Interviewer: The target is a DUF2969 domain-containing protein from Secundilactobacillus: MSKKNRPIEVNIEEHEDAGVTITDVLVGQTKIGEVRPVEDRFDAKLEGESTMRFKTLDEAVESLLMKYNLHHG

The starting binder is a nanobody: QVQLQESGGGLVQAGGSLRLSCAASGSISSKTQLGWYRQAPGKQRELVAVILNDRIDYADSVKGRFTISRDNAKNTVYLQMDSLRPEDTAVYYCNARPIYNQDIQYWGQGTQVTVSS

Computed backbone of the complex, before any changes:
């Protein structure tokens, strides 16, 4: 039978940590990971996983969501 | 509205190869995850492979044997399946999933892959 179709939105939020803007990625109300700028790159970390490094913020956020979908989809 | 149509399934001997295709009708954005799932009789549907732009991930059970790719000009995603095993027997489904809206997924009708020993 069909699964429930509840809205589960992705939200992108920011917070500051020691003067650095950190990008938080949320699915519903649950933070799934964050992206930290490091030098001229972006480190993406999904909760409970190893850090991944990307050239752009967009790539980092997309990779977090892709990894999340792999485990929760 | 996006519609997905799989093709390329069939009967193949163990150790053989098949290439599945999934043609999409309608617009597929660069923020849409494309993938292949499979469902064997009596089992839950499981992820096989996903692609988003230049990022690719595979289920552990198919790593090194299956390759996902896509052709944006043809609006088509492929699954090359090599070194096939009887446990790969399943209906294979194409899936499209916008990554910024988790409640939207598009599914194809499925294509049967049967691997005989």
């Amino acid at each position: 039978m069909s699964k429930k179709n509840r809205p589960i939105e992705v939200n992108i939020e920011e917070h500051e940590d020691a003067g650095v803007t950190i990008t938080d990625v949320l699915v519903g109300q649950t933070k799934i990971g964050e992206v930290r700028p490091v030098e001229d790159r972006f480190d993406a970390k999904l909760e409970g996983e190893s850090t991944m490094r990307f050239k752009t913020l967009d790539e980092a956020v997309e990779s977090l969501l892709m990894k999340y979908n792999l485990h929760h989809g | 509205q996006v519609q997905l149509q799989e093709s390329g399934g069939g009967l193949v001997q163990a150790g053989g190869s098949l290439r599945l295709s999934c043609a999409a009708s309608g617009s597929i954005s660069s923020k849409t995850q494309l993938g292949w799932y499979r469902q064997a009789p009596g089992k839950q549907r499981e992820l096989v492979a996903v692609i988003l732009n230049d990022r690719i991930d595979y289920a552990d059970s198919v790593k090194g044997r299956f390759t996902i790719s896509r052709d944006n000009a043809k609006n088509t995603v492929y699954l090359q399946m090599d070194s096939l095993r009887p446990e790969d027997t399943a209906v294979y489904y194409c899936n499209a999933r916008p990554i910024y809206n988790q409640d939207i997924q598009y599914w194809g009708q499925g294509t049967q892959v049967t691997v005989s020993s």

Where do they meet?

Designer: The binder's CDR1 and CDR2 loops and nearby framework cover a target helix carrying Glu62, Leu65, Met66, Asn69 and Leu70. CDR3 also reaches the target's Pro7 to Val10 stretch. Numbering is sequential along each chain, with no antibody scheme. All structures and binding effects here are computed, not measured.

Interviewer: The first round makes I99G and D103F in CDR3. Ile99 rests against target Glu62 and Leu65, and Asp103 against target Pro7. Is this variant worse at binding than the start?

Designer: Yes, it's predicted to be worse. No reliable pose emerges. Glycine may sacrifice packing and loosen the loop, but the edits' effects can't be separated.

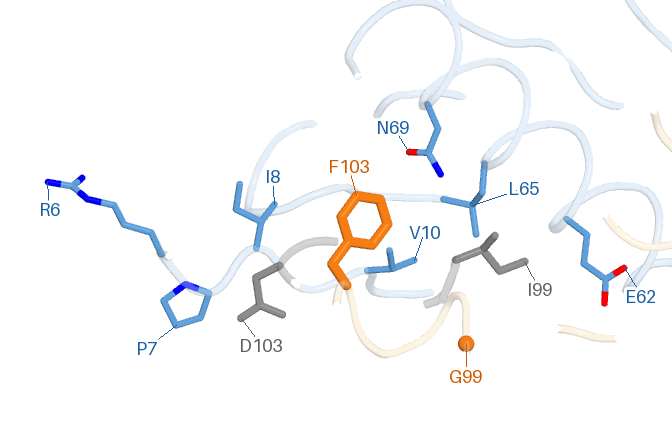
I99G and D103F overlaid on the earlier pose near target Pro7, Glu62 and Leu65, with old side chains gray, new ones orange and target residues blue. In every panel, a dashed line is a polar contact in that particular model; the text counts only contacts that most of the models share.

Interviewer: Next come V50A, R55L and N101S. In CDR2, Val50 touches target Met66, while Arg55 meets target Phe54 and Met66 and hydrogen-bonds to Ser63. CDR3's Asn101 grazes target Ile8. Is this an upgrade?

Designer: Yes, a predicted upgrade, and it becomes the running best. Ala50 touches target Leu70, Leu55 lies against target Phe54, Glu62 and Ser63, and Ser101 has no stable partner. Leucine may suit the aromatic neighbor, though no edit earns individual credit.

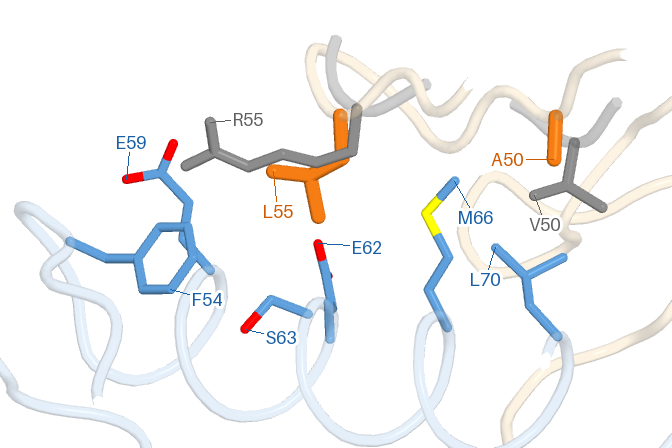
R55L and V50A near target Phe54, Ser63, Met66 and Leu70.

Interviewer: In CDR3, Tyr100 leans on target Val10 and Leu65, and Gln105 brushes target Gly73. How would Y100I with Q105S change engagement with the target?

Designer: It weakens predicted engagement. Ile100 keeps only Leu65, Ser105 makes no lasting contact, and binder Gln102 loses its hydrogen bond to target Asn69. Isoleucine may be too short to span the ring's patch.

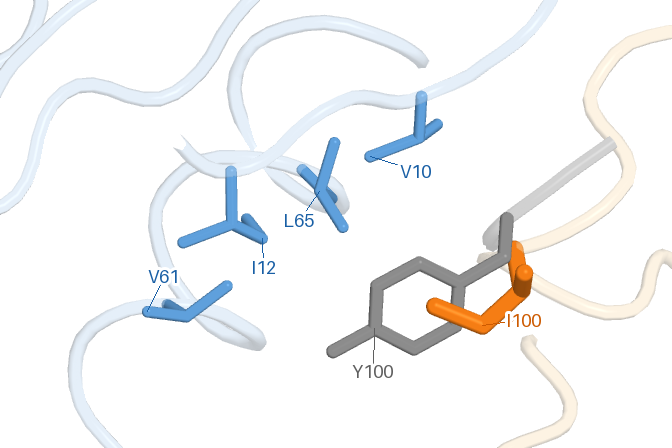
Y100I near target Val10, Ile12, Val61 and Leu65.

Interviewer: CDR1's Gln33 touches target Met66 and hydrogen-bonds to Asn69. Is the Q33R variant worse at binding than the running best?

Designer: Yes, it's expected to be worse, and its placement is uncertain. Arginine is longer, charged and unable to accept a hydrogen bond, so it probably replaces the amide poorly.

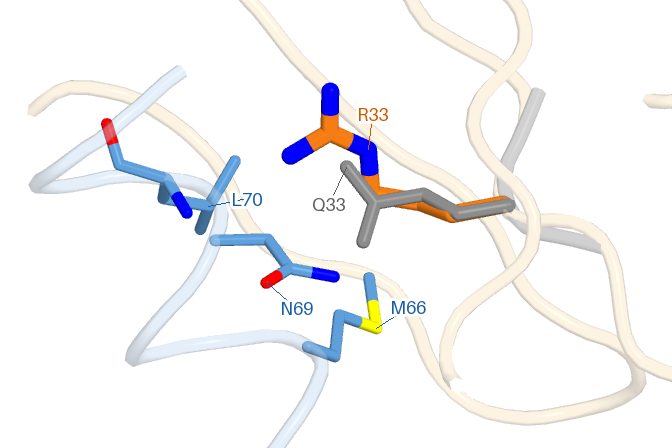
Q33R near target Met66, Asn69 and Leu70.

Interviewer: Lys31, also in CDR1, forms a salt bridge with target Glu62. Is K31N an upgrade?

Designer: No, more of a sidegrade in the prediction, so lysine stays. Asn31 only skims Glu62. The bridge seems dispensable, perhaps because water competes for both charges.

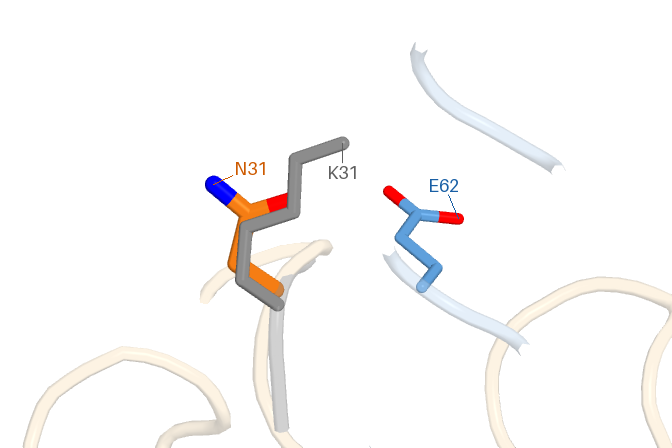
K31N beside target Glu62.

Interviewer: Binder Ile99 sits against target Glu62 and Leu65. How would I99T change engagement?

Designer: It weakens modelled engagement. Thr99 retains only Leu65, and binder Gln33 loses its hydrogen bond to target Asn69. A smaller, more polar side chain probably covers the helix less well.

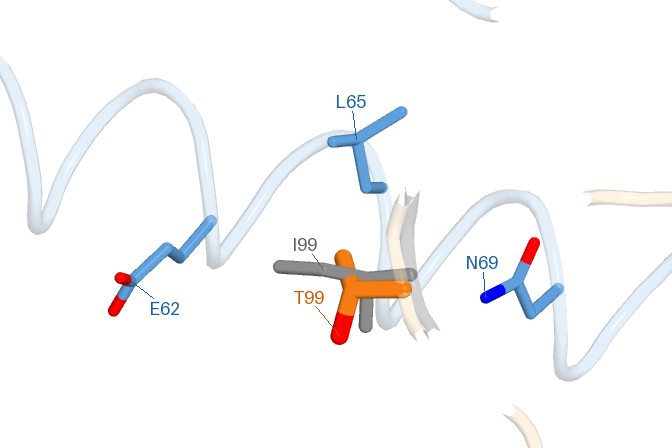
I99T near target Glu62, Leu65 and Asn69.

Interviewer: This round pairs N53D with Y100P. CDR2's Asn53 hydrogen-bonds to target Glu62, and Tyr100 covers target Val10 and Leu65. Is the variant worse at binding?

Designer: Yes, far worse by prediction, with no dependable pose. Aspartate could repel Glu62, while proline removes the aromatic ring and constrains the backbone. Either might be responsible.

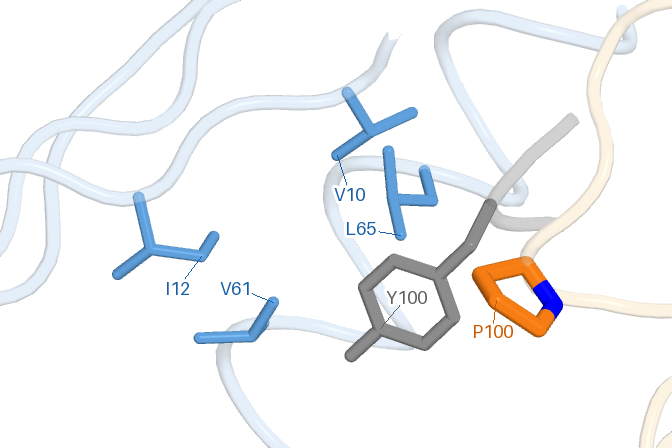
Y100P near target Val10, Ile12, Val61 and Leu65.

Interviewer: Binder Ala50 touches target Leu70. CDR3's Arg97 lies against target Asn69 and hydrogen-bonds to its backbone. Is A50V with R97L an upgrade?

Designer: No, a computed downgrade. Val50 reaches target Met66 as well as Leu70, but Leu97 hardly meets Asn69. Losing arginine's reach and hydrogen bonding may outweigh the added packing.

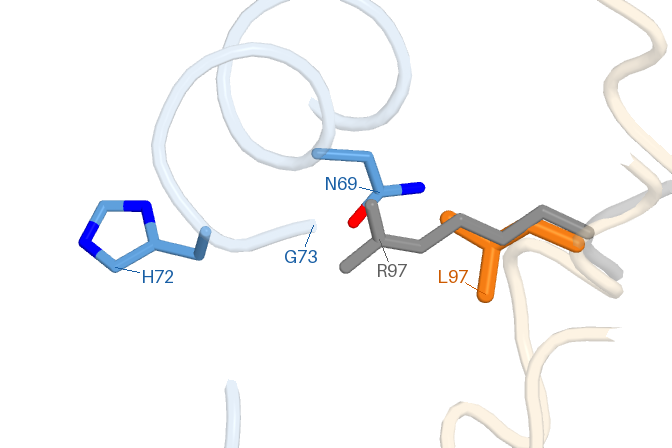
R97L near target Asn69, His72 and Gly73.

Interviewer: CDR2's Leu52 contacts target Glu62 and Met66, while binder Ile99 contacts target Glu62 and Leu65. How would L52V with I99F change engagement?

Designer: It's predicted to weaken, and the complex can't be placed confidently. Valine may leave a gap, or phenylalanine may crowd the helix.

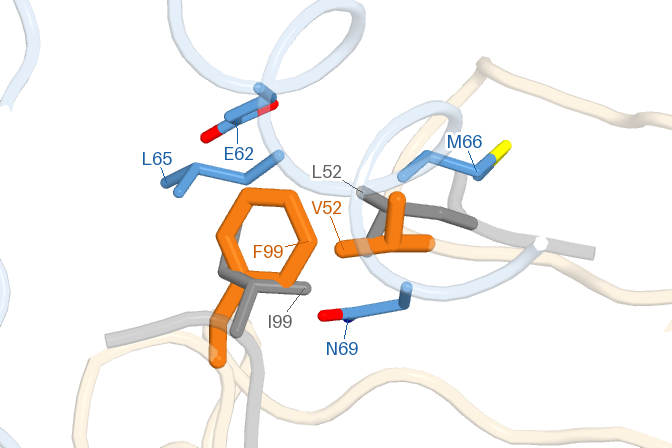
I99F and L52V near target Glu62, Leu65 and Met66.

Interviewer: Now take Q33F, L55E and Q102R. Gln33 touches target Met66, Leu55 meets target Phe54, Glu62 and Ser63, and Gln102 lies on target Ile8 and Val10. Both glutamines hydrogen-bond to target Asn69. Is this variant worse at binding?

Designer: Yes, it's computed to be far worse, without a trustworthy pose. Both amides disappear and a negative charge arrives near Glu62, so several causes are plausible.

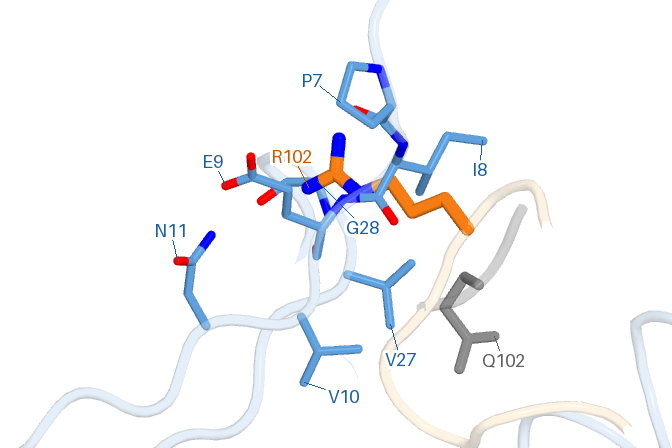
Q102R overlaid on the earlier pose near target Ile8, Glu9, Val10 and Val27.

Interviewer: Binder Leu52 rests on target Glu62 and Met66, and Asp103 now just brushes target Ile8. Is L52I with D103S an upgrade?

Designer: Yes, a predicted upgrade, and both carry forward. Ile52 keeps the same partners, while Ser103 grazes target Ile8 and Glu9. Binder Lys31 gains a salt bridge to target Asp58, and framework Tyr37 and Leu47 reach target Gly73 and Asn69, respectively. Binder Asp54 escapes the like charge of target Glu59, though binder Asn53 and Arg97 lose hydrogen bonds. The interface seems to resettle.

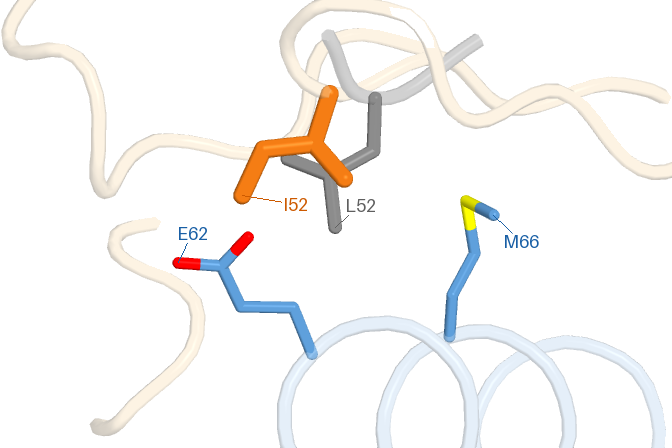
L52I beside target Glu62 and Met66.

Interviewer: CDR2's Tyr58 skims target Leu70. Binder Gln102 touches target Ile8 and Val10, pairs backbones with Ile8 and hydrogen-bonds to Asn69. How would Y58M with Q102A change engagement?

Designer: It greatly weakens predicted engagement. Met58 has no steady partner. Ala102 keeps the backbone bond and touches target Val27, but neither it nor binder Gln33 hydrogen-bonds to Asn69. Those losses probably matter, despite bonds regained by binder Asn53 and Arg97, although Y58M may contribute.

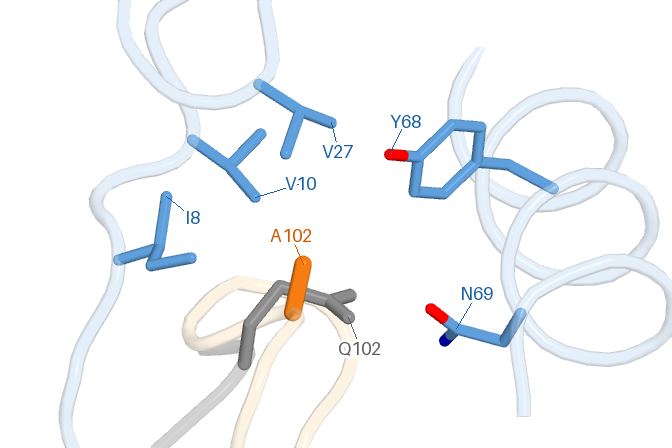
Q102A near target Ile8, Val10, Val27 and Asn69.

Interviewer: I52L alone restores leucine where Ile52 meets target Glu62 and Met66. Is that worse at binding than the running best?

Designer: Yes, far worse in the prediction. Leu52 keeps both partners, but binder Tyr37 loses target Gly73, binder Ala50 loses Met66, and binder Leu55 trades target Glu59 for Met66. This isolates a preference for isoleucine, whose branching nearer the backbone may seat the neighbors better.

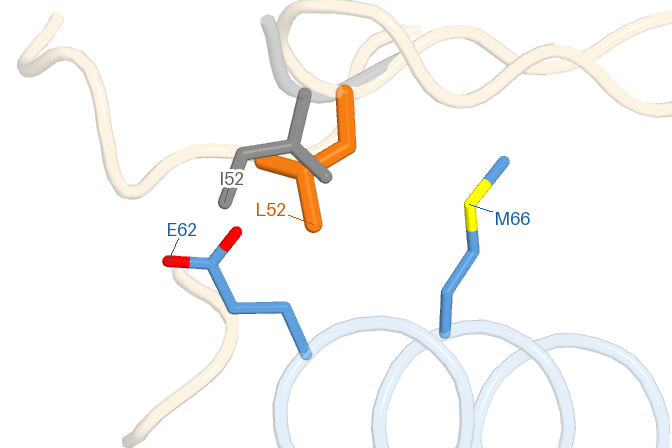
I52L beside target Glu62 and Met66.

Interviewer: Binder Ala50 and Ile52 share target Met66, with Ile52 also on Glu62. Is A50V with I52L an upgrade?

Designer: No, a large predicted downgrade. Val50 contacts target Met66 and Leu70, while Leu52 keeps only Glu62. The contacts recently gained by binder Lys31, Tyr37 and Leu47 vanish. Extra bulk at 50 apparently can't make up for losing isoleucine.

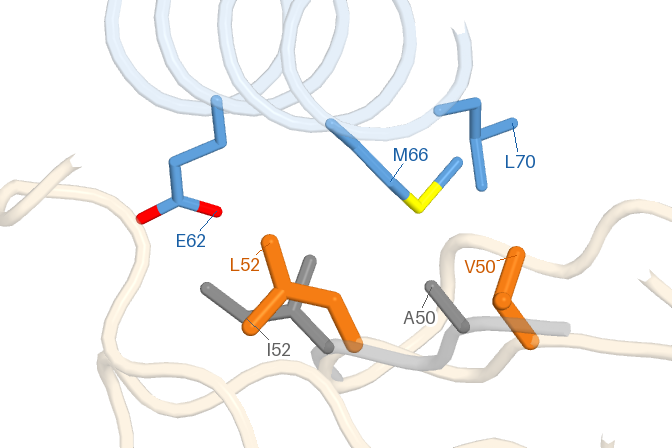
I52L and A50V near target Glu62, Met66 and Leu70.

Interviewer: CDR2's Ile56 lightly touches target Met66, as Ser103 does target Ile8 and Glu9. How would I56T with S103D change engagement?

Designer: It strengthens modelled engagement, giving a new running best. Thr56 stays peripheral, while Asp103 presses on target Pro7 and hydrogen-bonds to Ile8's backbone. That may explain the gain, though neither edit is isolated. Meanwhile, binder Leu55 loses target Ser63, and binder Lys63 approaches the like-charged target Lys67.

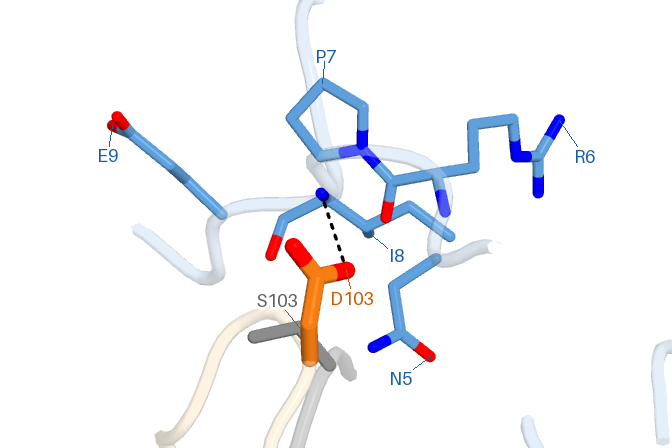
S103D near target Pro7, Ile8 and Glu9.

Interviewer: CDR3's Pro98 has no regular contact with the target. Is the P98L variant worse at binding?

Designer: No, it's predicted to be better, and it's kept. Leu98 has no stable partner either, but binder Tyr100 and Gln102 gain backbone pairing with target Val10 and Ile8, respectively. Binder Ser101 hydrogen-bonds to target Glu9, while binder Arg97 loses a bond to target Asn69. Removing proline probably frees the loop to align with the target's strand.

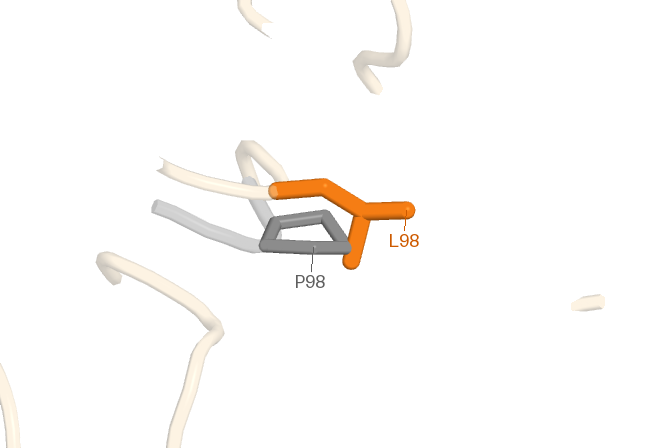
P98L, with no target residue close enough to draw.

Interviewer: Binder Arg97 now rests on target Asn69 and hydrogen-bonds to Gly73's backbone. Is R97V an upgrade?

Designer: No, a computed downgrade. Val97 holds no lasting contact, and binder Tyr37, Tyr100 and Ser101 lose their hydrogen bonds to the target. The long arginine seems to brace the surrounding interface.

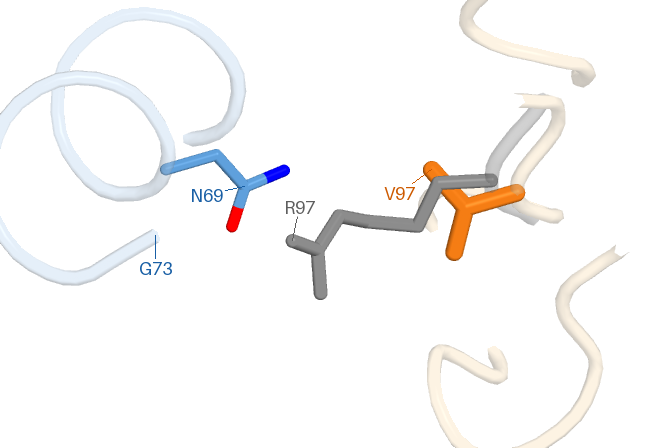
R97V near target Asn69 and Gly73.

Interviewer: Binder Tyr100 covers target Val10, Val61 and Leu65 and pairs backbones with Val10. Binder Asp103 touches target Pro7 and Ile8, bonding to Ile8's backbone near the like-charged Glu9. How would Y100M with D103F change engagement?

Designer: It sharply weakens predicted engagement, leaving no reliable pose. Flexible methionine may replace the ring poorly, and phenylalanine's side chain can't supply aspartate's hydrogen bond.

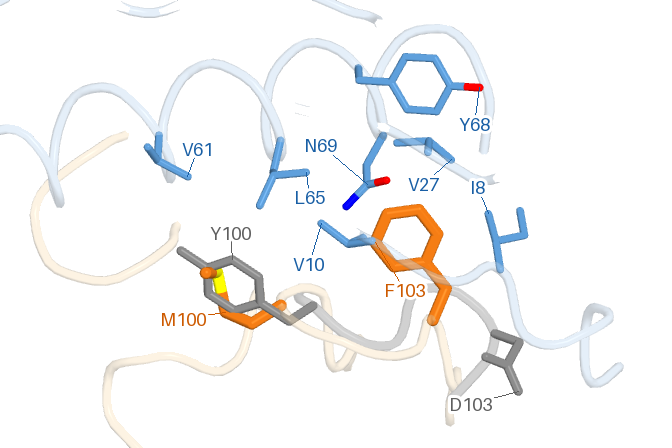
D103F and Y100M near target Ile8, Val10, Val61 and Leu65.

Interviewer: Consider I52L, L55R and S101N. Ile52 contacts target Glu62 and Met66, Leu55 meets target Phe54 and Glu59, and Ser101 hydrogen-bonds to target Glu9. Is this an upgrade?

Designer: No, a predicted downgrade. Leu52 keeps both partners, Arg55 touches target Phe54 and Met66 and bonds to Ser63, and Asn101 merely grazes target Ile8 and Glu9. Binder Ala50 loses Met66. Since I52L alone hurts in an earlier round, the other edits needn't be harmful.

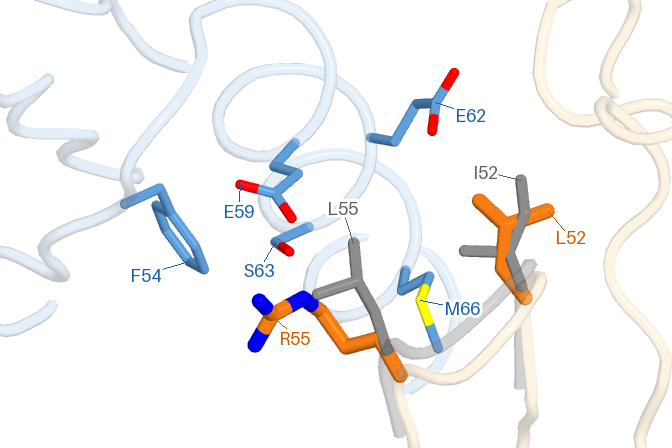
L55R and I52L near target Phe54, Glu62, Ser63 and Met66.

Interviewer: Which design is best overall?

Designer: The one from the P98L round, carrying V50A, L52I, R55L, I56T, P98L and N101S, with Asp103 restored. It's predicted to bind far better than the start, with a confidently modelled interface.

Its sequence is: QVQLQESGGGLVQAGGSLRLSCAASGSISSKTQLGWYRQAPGKQRELVAAIINDLTDYADSVKGRFTISRDNAKNTVYLQMDSLRPEDTAVYYCNARLIYSQDIQYWGQGTQVTVSS

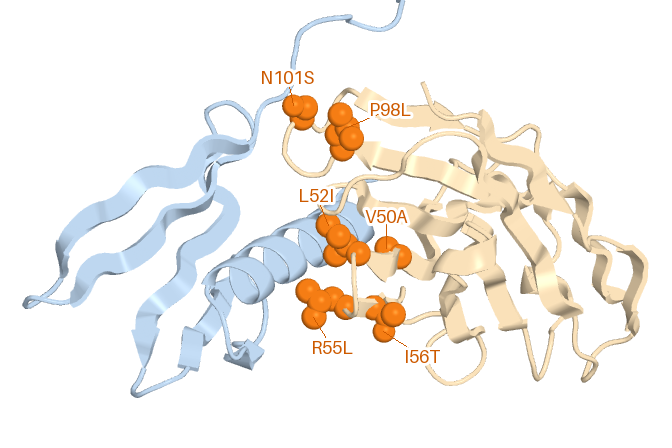
The whole final complex, with the target pale blue, the binder pale orange and side chains that differ from the start as orange spheres.

Interviewer: What does this target want from a binder?

Designer: The predictions favor closely fitted nonpolar side chains along its helix. Binder Ile52 against target Met66 and binder Ile99 against target Leu65 have direct support, while support for Ala50, Leu55 and the Tyr100 ring comes from combined edits. Around target Asn69 and Gly73, they favor polar reach from binder Gln33, Gln102 and Arg97. Binder Tyr37, Leu47 and Asp57, which forms a salt bridge with target Lys67, also line the interface but go untested.

They also favor a CDR3 that pairs backbones with target Ile8 and Val10, with leucine rather than proline at 98 and small hydrogen-bonding side chains at 101 and 103. They argue against leucine at 52, arginine at 33, threonine at 99 and shorter nonpolar residues at 97. Less directly, they warn against replacing binder Tyr100 or Gln102, putting phenylalanine at 103, or adding negative charge near target Glu62.